Sequence changes in a minibinder against a glutathione-dependent peroxiredoxin

The starting design was a 63-residue minibinder that laid two helices against a glutathione-dependent peroxiredoxin from Pseudomonadota. All structures and binding outcomes here were predicted computationally, not measured.

Target: MPEGGRAIMELNYRKQGDEVPHTSFRIRENDEWRDMSYEEIFAGRSVVLFALPGAFTPTCTSTHLPGFVMQADEFHNKGIDGIYCLSVNDWFVMDAWRQSLNVGDEVTMLPDGNMDFTDQMGMLVEKRNLGFGERSWRYAMIVRDGVIASIFVEDINDPGDPFEVSSAPYLLEHLS

Starting binder: GLTPEQELAVAQALMVEAFQRVLQMKREAGDDGEAYAEYRRVAKRFAELFPETYARLYRKVKQ

Folding the sequences together gives this model.
Amino acid sequence: MPEGGRAIMELNYRKQGDEVPHTSFRIRENDEWRDMSYEEIFAGRSVVLFALPGAFTPTCTSTHLPGFVMQADEFHNKGIDGIYCLSVNDWFVMDAWRQSLNVGDEVTMLPDGNMDFTDQMGMLVEKRNLGFGERSWRYAMIVRDGVIASIFVEDINDPGDPFEVSSAPYLLEHLS
Amino acid sequence: GLTPEQELAVAQALMVEAFQRVLQMKREAGDDGEAYAEYRRVAKRFAELFPETYARLYRKVKQ
Repeated sequence: MPEGGRAIMELNYRKQGDEVPHTSFRIRENDEWRDMSYEEIFAGRSVVLFALPGAFTPTCTSTHLPGFVMQADEFHNKGIDGIYCLSVNDWFVMDAWRQSLNVGDEVTMLPDGNMDFTDQMGMLVEKRNLGFGERSWRYAMIVRDGVIASIFVEDINDPGDPFEVSSAPYLLEHLS
Repeated sequence: GLTPEQELAVAQALMVEAFQRVLQMKREAGDDGEAYAEYRRVAKRFAELFPETYARLYRKVKQ
């Protein structure tokens, strides 16, 4: 493998027309554990799901999440039933992050700490250079009744943390 | 003074603070207009100081 044993990654991820993974997300409600199911999130609904490398990280905190929160009403006016933020973090981390930003129900956190959804989407990447371990690549998608209607994936060959196509304004322009 | 990297971090923190205040006013007063105007002022200052970074983070889609 060139470059110190790492190659430039090619992601083999789920695309337009594919079904999203049938996984659940371990959350807490009323101080008890509960699994938020595939059916609860996706069945019969049109939703936005955006994924990012981690709660509390700079771009995610300053721009990615706030963008969807501030435009949540516009998404709802265009027929989106829910907006979900996914990260490879546990519920405690994601809920603390949500509270730190004063985010309410405009965006629902999907803690993918066991990596099941991210792995099955084909979006799991190594972030060892940042000390993060395995995380989700940055992307956003519109999902209708569990089927990916459109998906916008940041360029995996950009060595930085690209943020070009997965923003709320970008998705709104491409929402049909 | 601050390094360019530290100035960027401050600009990003100010955006986060302004964002938090928009949400606070929407919930507490039902009217976030003044807080949103402040958010726009902070964003304009960010764009002036760091035009390339601002364009990347807040890229406007072709109209």

On helix 1, binder F19, V22 and L23 covered a largely hydrophobic patch around target P66, V69, M70 and V103. Binder Q20 and R27 hydrogen-bonded to the target's S100–N102 stretch, while binder K26 and R27 paired with target D73 and E106, respectively. Helix 2 leaned on target M70 and T63, and its far end reached target P169.

Each design below was built on, and compared with, the best one so far, called the reference.

1. Q20N and Q24I were made together on helix 1. Q20 had hydrogen-bonded to target S100 and N102 and rested against L101, while Q24 only grazed target N102. There was reason to expect much weaker binding from the pair. No reliable pose emerged. The shorter asparagine may have lacked the reach this arrangement needed, but its effect could not be separated from the isoleucine's.

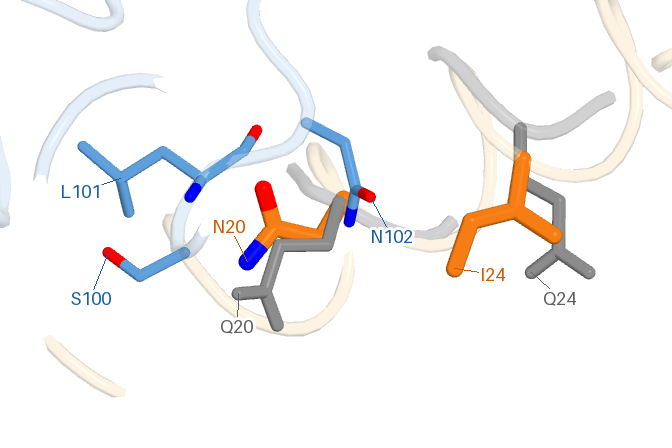
Q20N and Q24I beside target S100, L101 and N102, with old side chains gray, new ones orange and target residues blue. In every panel, a dashed line is a polar contact in that particular model; the text follows the consensus of the predictions, so the two can differ.

2. A55Q altered a helix 2 residue with no lasting target contact. Modeling suggested that the binder retained its affinity. The glutamine found no partner either, which probably explained the indifference, and the reference stayed.

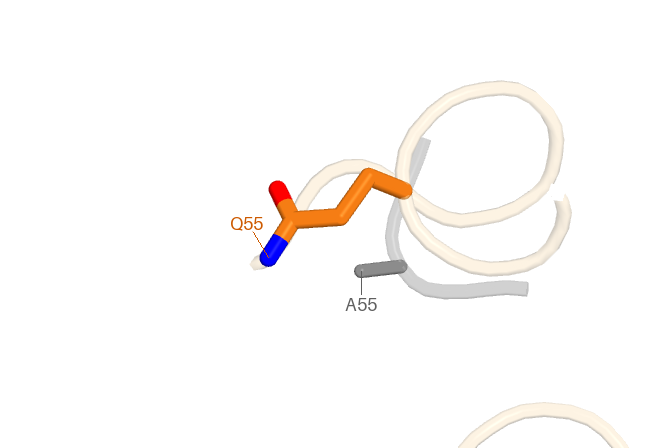
A55Q, with no target residue near enough to draw.

3. Y58L replaced a helix 2 tyrosine that hydrogen-bonded to the target's S62 backbone and lay against T63. The prediction for this change was looser binding. The pose shifted and L58 made a backbone hydrogen bond with target F163, while binder L23 lost target V69 and V103. Without the hydroxyl as a tether, the binder may have slid into a poorer fit.

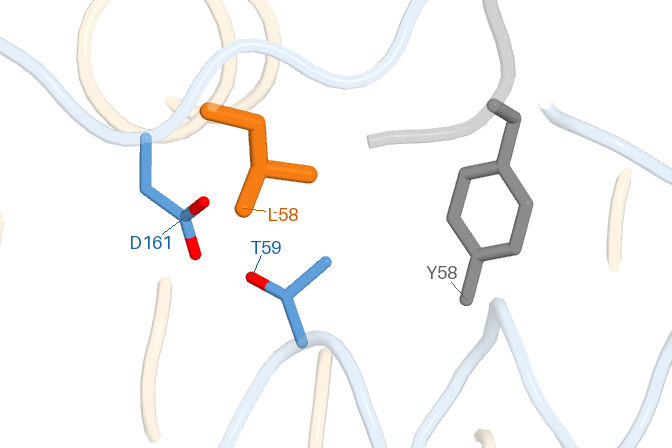
Y58L near target T59 and D161, with the old binder laid onto the new pose.

4. R27D and R56E reversed a charge on each helix. R27 had hydrogen-bonded to target N102 and paired with E106, whereas R56 only brushed target D161, F163 and E164. Far weaker binding was to be expected, and the binder could not be placed with confidence. Both new carboxylates plausibly met repulsion from acidic target residues, though neither was tested alone.

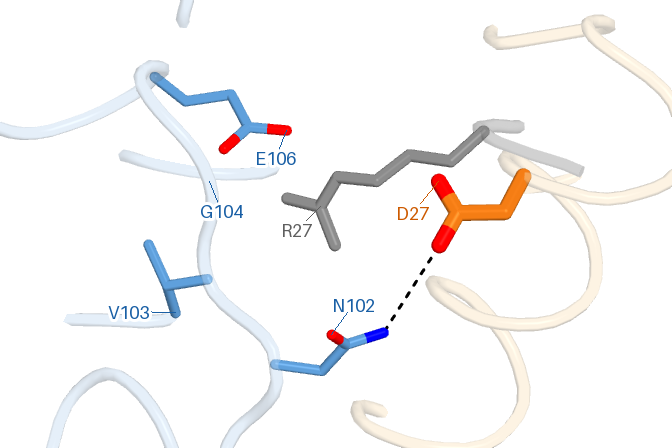
R27D with target N102, V103, G104 and E106.

5. L23Y enlarged a helix 1 residue nestled against target V69, N102 and V103. Modeling suggested a large loss of affinity, with no convincing bound arrangement. The rigid ring was probably too bulky for a space that suited leucine.

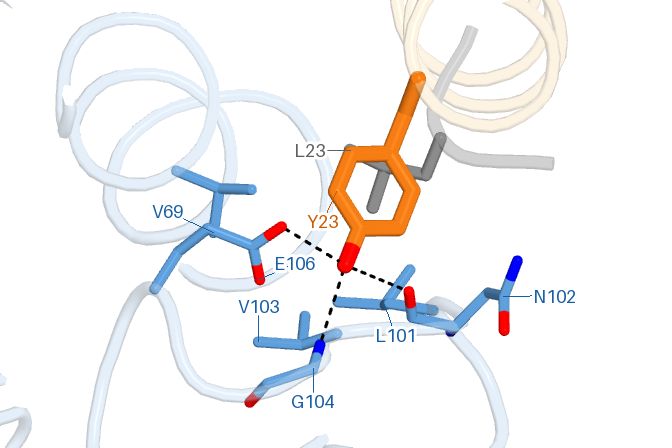
L23Y with target V69, L101, N102, V103, G104 and E106.

6. L57Y swapped out a helix 2 leucine that touched target T63. This design was predicted to bind much like the reference and was not kept. In a shifted pose, the tyrosine only skimmed target S167, and binder R59 lost its salt bridge to target E164. Neither that bridge nor the leucine's contact therefore seemed essential.

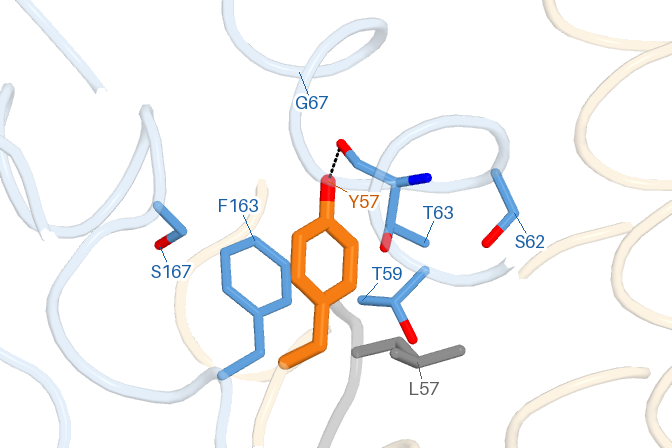
L57Y with target T59, S62, T63, G67, F163 and S167.

7. F19Y and Q20L changed neighbors on helix 1. F19 had covered target P66, V69, M70 and V103, and Q20 had bonded to target S100 and N102. There was reason to expect much weaker binding, and no dependable pose was found. Leucine cannot make glutamine's side-chain hydrogen bond, a possible cause, but the pairing left the blame unassigned.

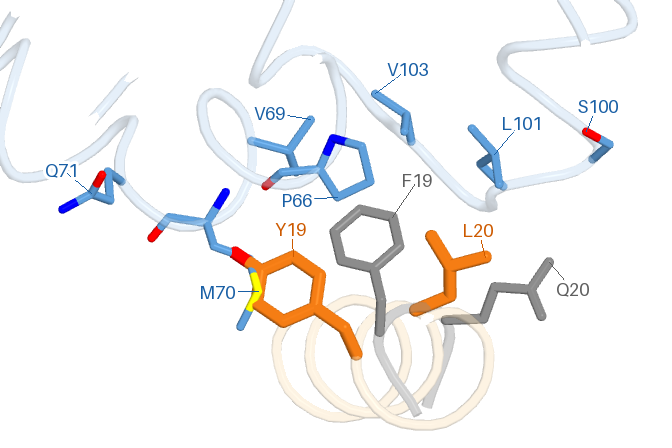
F19Y and Q20L laid onto the earlier design's pose, near target P66, V69, M70, S100, L101 and V103.

8. F19L came with V61N. F19 had occupied that same hydrophobic patch, and V61, late in helix 2, had touched target P169, Y170 and E173. Modeled affinity fell sharply, leaving no trustworthy pose. Shrinking one side chain and making the other polar presumably removed too much hydrophobic contact.

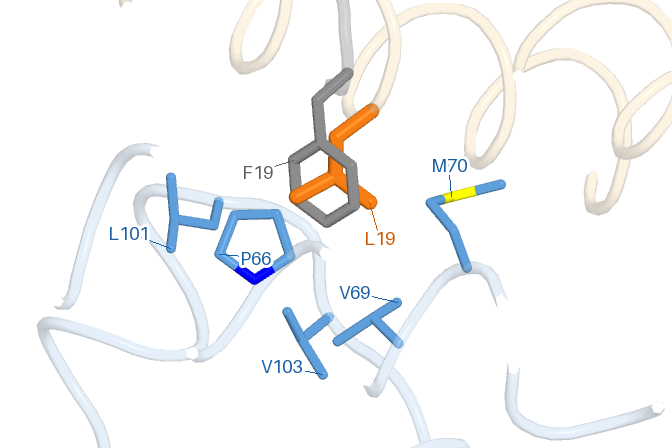
F19L with target P66, V69, M70, L101 and V103.

9. V61M changed only the valine lying against target P169, Y170 and E173. Predicted binding was about level with the reference, which stayed. Methionine held no persistent contact, suggesting that packing at this end of the binder contributed little.

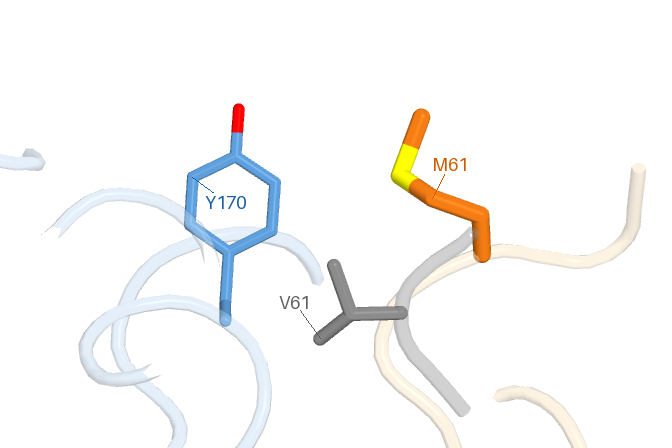
V61M near target Y170, with the old binder laid onto the new pose.

10. F46L trimmed a helix 2 residue that had no regular contact with the target. There was reason to expect stronger binding, and this design became the reference. Leucine made no stable contact either, but the pose moved. Binder Q12 reached target P58, binder Q20 traded its bond to target S100 for new ones to L101 and N102, and binder L23 left target V69 and V103. The effect looked indirect, perhaps arising from how the helices settled together.

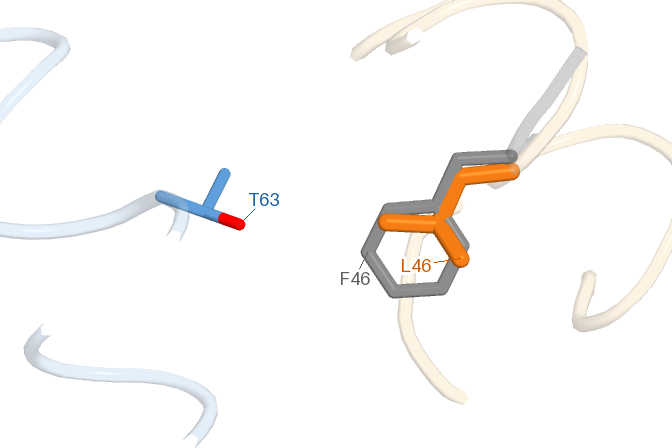
F46L near target T63, with the old binder laid onto the new pose.

11. F19Y and P51V were added on top of F46L. F19 had still covered target P66, V69, M70 and V103, while P51 on helix 2 had no consistent contact. Modeling suggested a large gain in affinity, and both changes were carried forward. Y19 kept most of the ring's packing and hydrogen-bonded to the backbone of target L101, while V51 settled against target F163, S167 and P169. In the shifted pose, binder K26 also paired with target E106, and binder Y36 bonded to target D73. Removing proline may have regularized helix 2 while the hydroxyl anchored helix 1, but neither change could be credited alone.

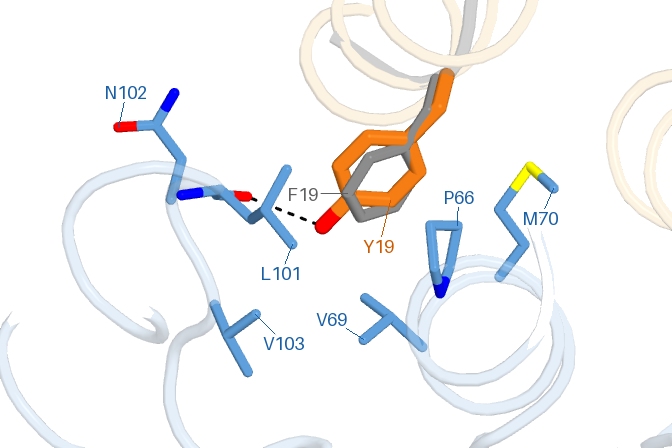
F19Y with target P66, V69, M70, L101, N102 and V103.

12. T3S was paired with Q20N. T3, in a loop, had no steady partner, and Q20 had hydrogen-bonded to target N102 and the S100 backbone. The pair was predicted to bind about like the reference and was not adopted. N20 merely brushed target N102, so the glutamine's bonds appeared dispensable here, perhaps because other contacts now held the pose.

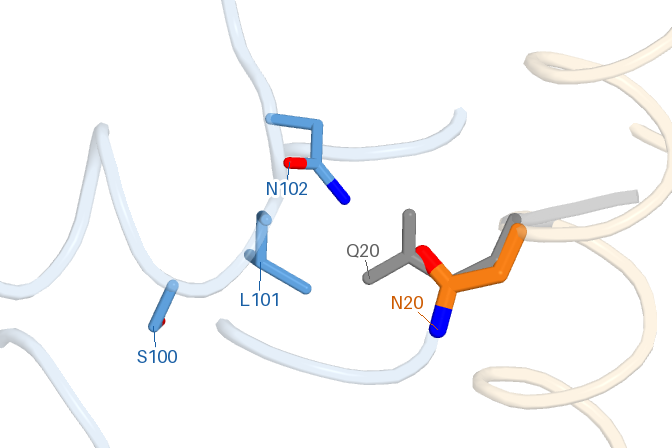
Q20N with target S100, L101 and N102.

13. Y54H replaced a helix 2 ring that lay against target T59 and F163 and hydrogen-bonded to T59 and the D161 backbone. Binding was expected to be neither stronger nor weaker, so the reference stayed. Histidine lost the D161 bond but kept the rest, suggesting that a smaller polar ring sufficed.

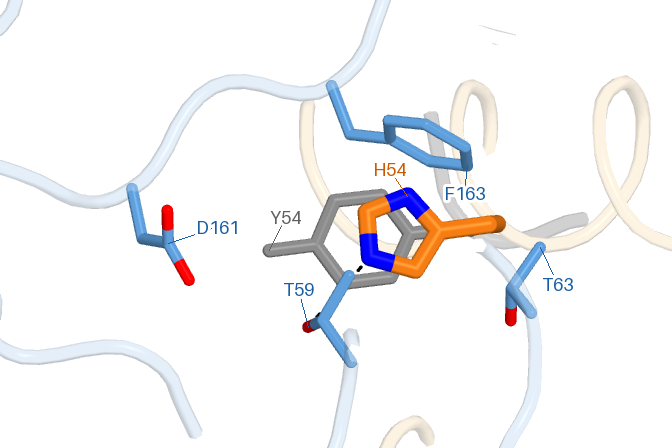
Y54H with target T59, T63, D161 and F163.

14. F50L shrank a helix 2 residue touching target T63 and M70. Modeling suggested that affinity was retained, and F50 remained in the reference. Leucine kept only T63, but binder Q12 gained a hydrogen bond to target S62 and binder M15 reached target T63, possibly in compensation.

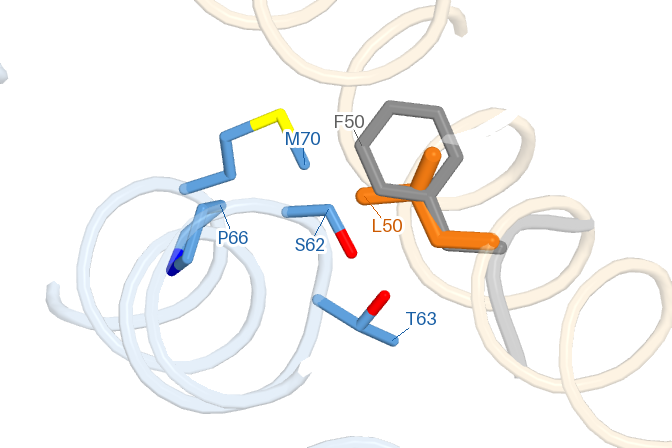
F50L with target S62, T63, P66 and M70.

15. Q20N was combined with Y39S. Q20 had bonded to target S100 and N102, and Y39 on helix 2 to the backbone of target M70. The prediction here was looser binding, so neither was kept. N20 only grazed target L101, S39 had no lasting contact, and binder K26 lost target E106. Since Q20N was tolerated in design 12, losing the tyrosine's reach was the likelier cause, although the two losses may have compounded.

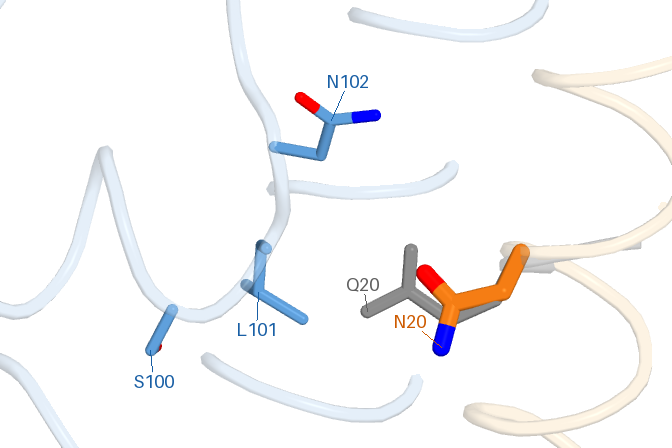
Q20N beside target S100, L101 and N102.

16. R40Y replaced a helix 2 arginine that formed a salt bridge with target E74. There was reason to expect roughly unchanged binding, and the reference stayed. Tyrosine lay against target D73 and E74 and hydrogen-bonded to E74, apparently an even trade for the charge pair.

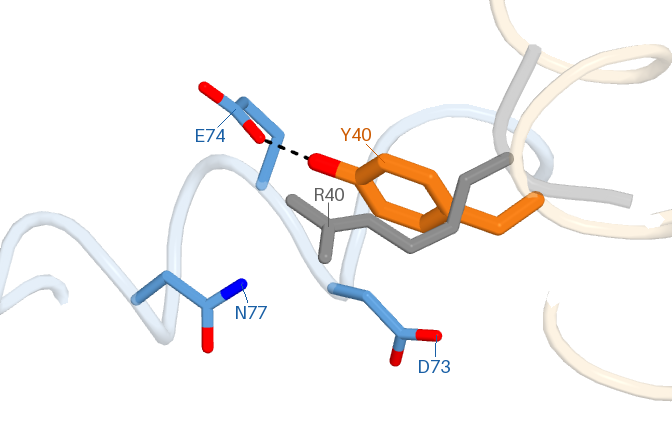
R40Y with target D73, E74 and N77.

The best overall was design 11, carrying F19Y, F46L and P51V, and it was predicted to bind far better than the start.

Final binder: GLTPEQELAVAQALMVEAYQRVLQMKREAGDDGEAYAEYRRVAKRLAELFVETYARLYRKVKQ

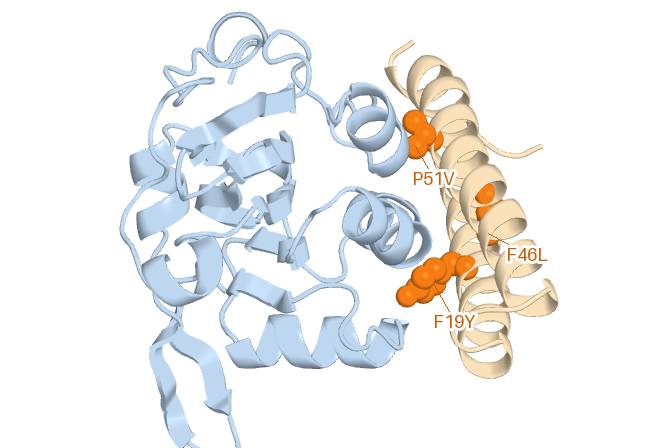
The final complex, with the target pale blue, the binder pale orange and side chains that differ from the start as orange spheres.

For this target, the predictions favored hydrophobic cover over its P66, V69 and M70, surrounded by polar contacts. On binder helix 1, that meant tyrosine at 19 reaching the target's L101 backbone, leucine at 23, and positive charges at 26 and 27 facing target D73 and E106. On helix 2, they favored leucine at 46, probably tyrosine at 39, and valine at 51 against target F163 and P169, although that valine was tested only alongside Y19. A polar ring at binder position 54 suited target T59 and F163, while binder positions 40 and 50 allowed some variation.

The predictions argued against a bulky ring at binder position 23, acidic residues at 27 and 56 together, and leucine at 19 combined with asparagine at 61. In the starting pose, they also disfavored replacing binder Y58 with leucine. Glutamine remained the safer choice at binder position 20, since only one of the paired changes that removed it held its predicted affinity.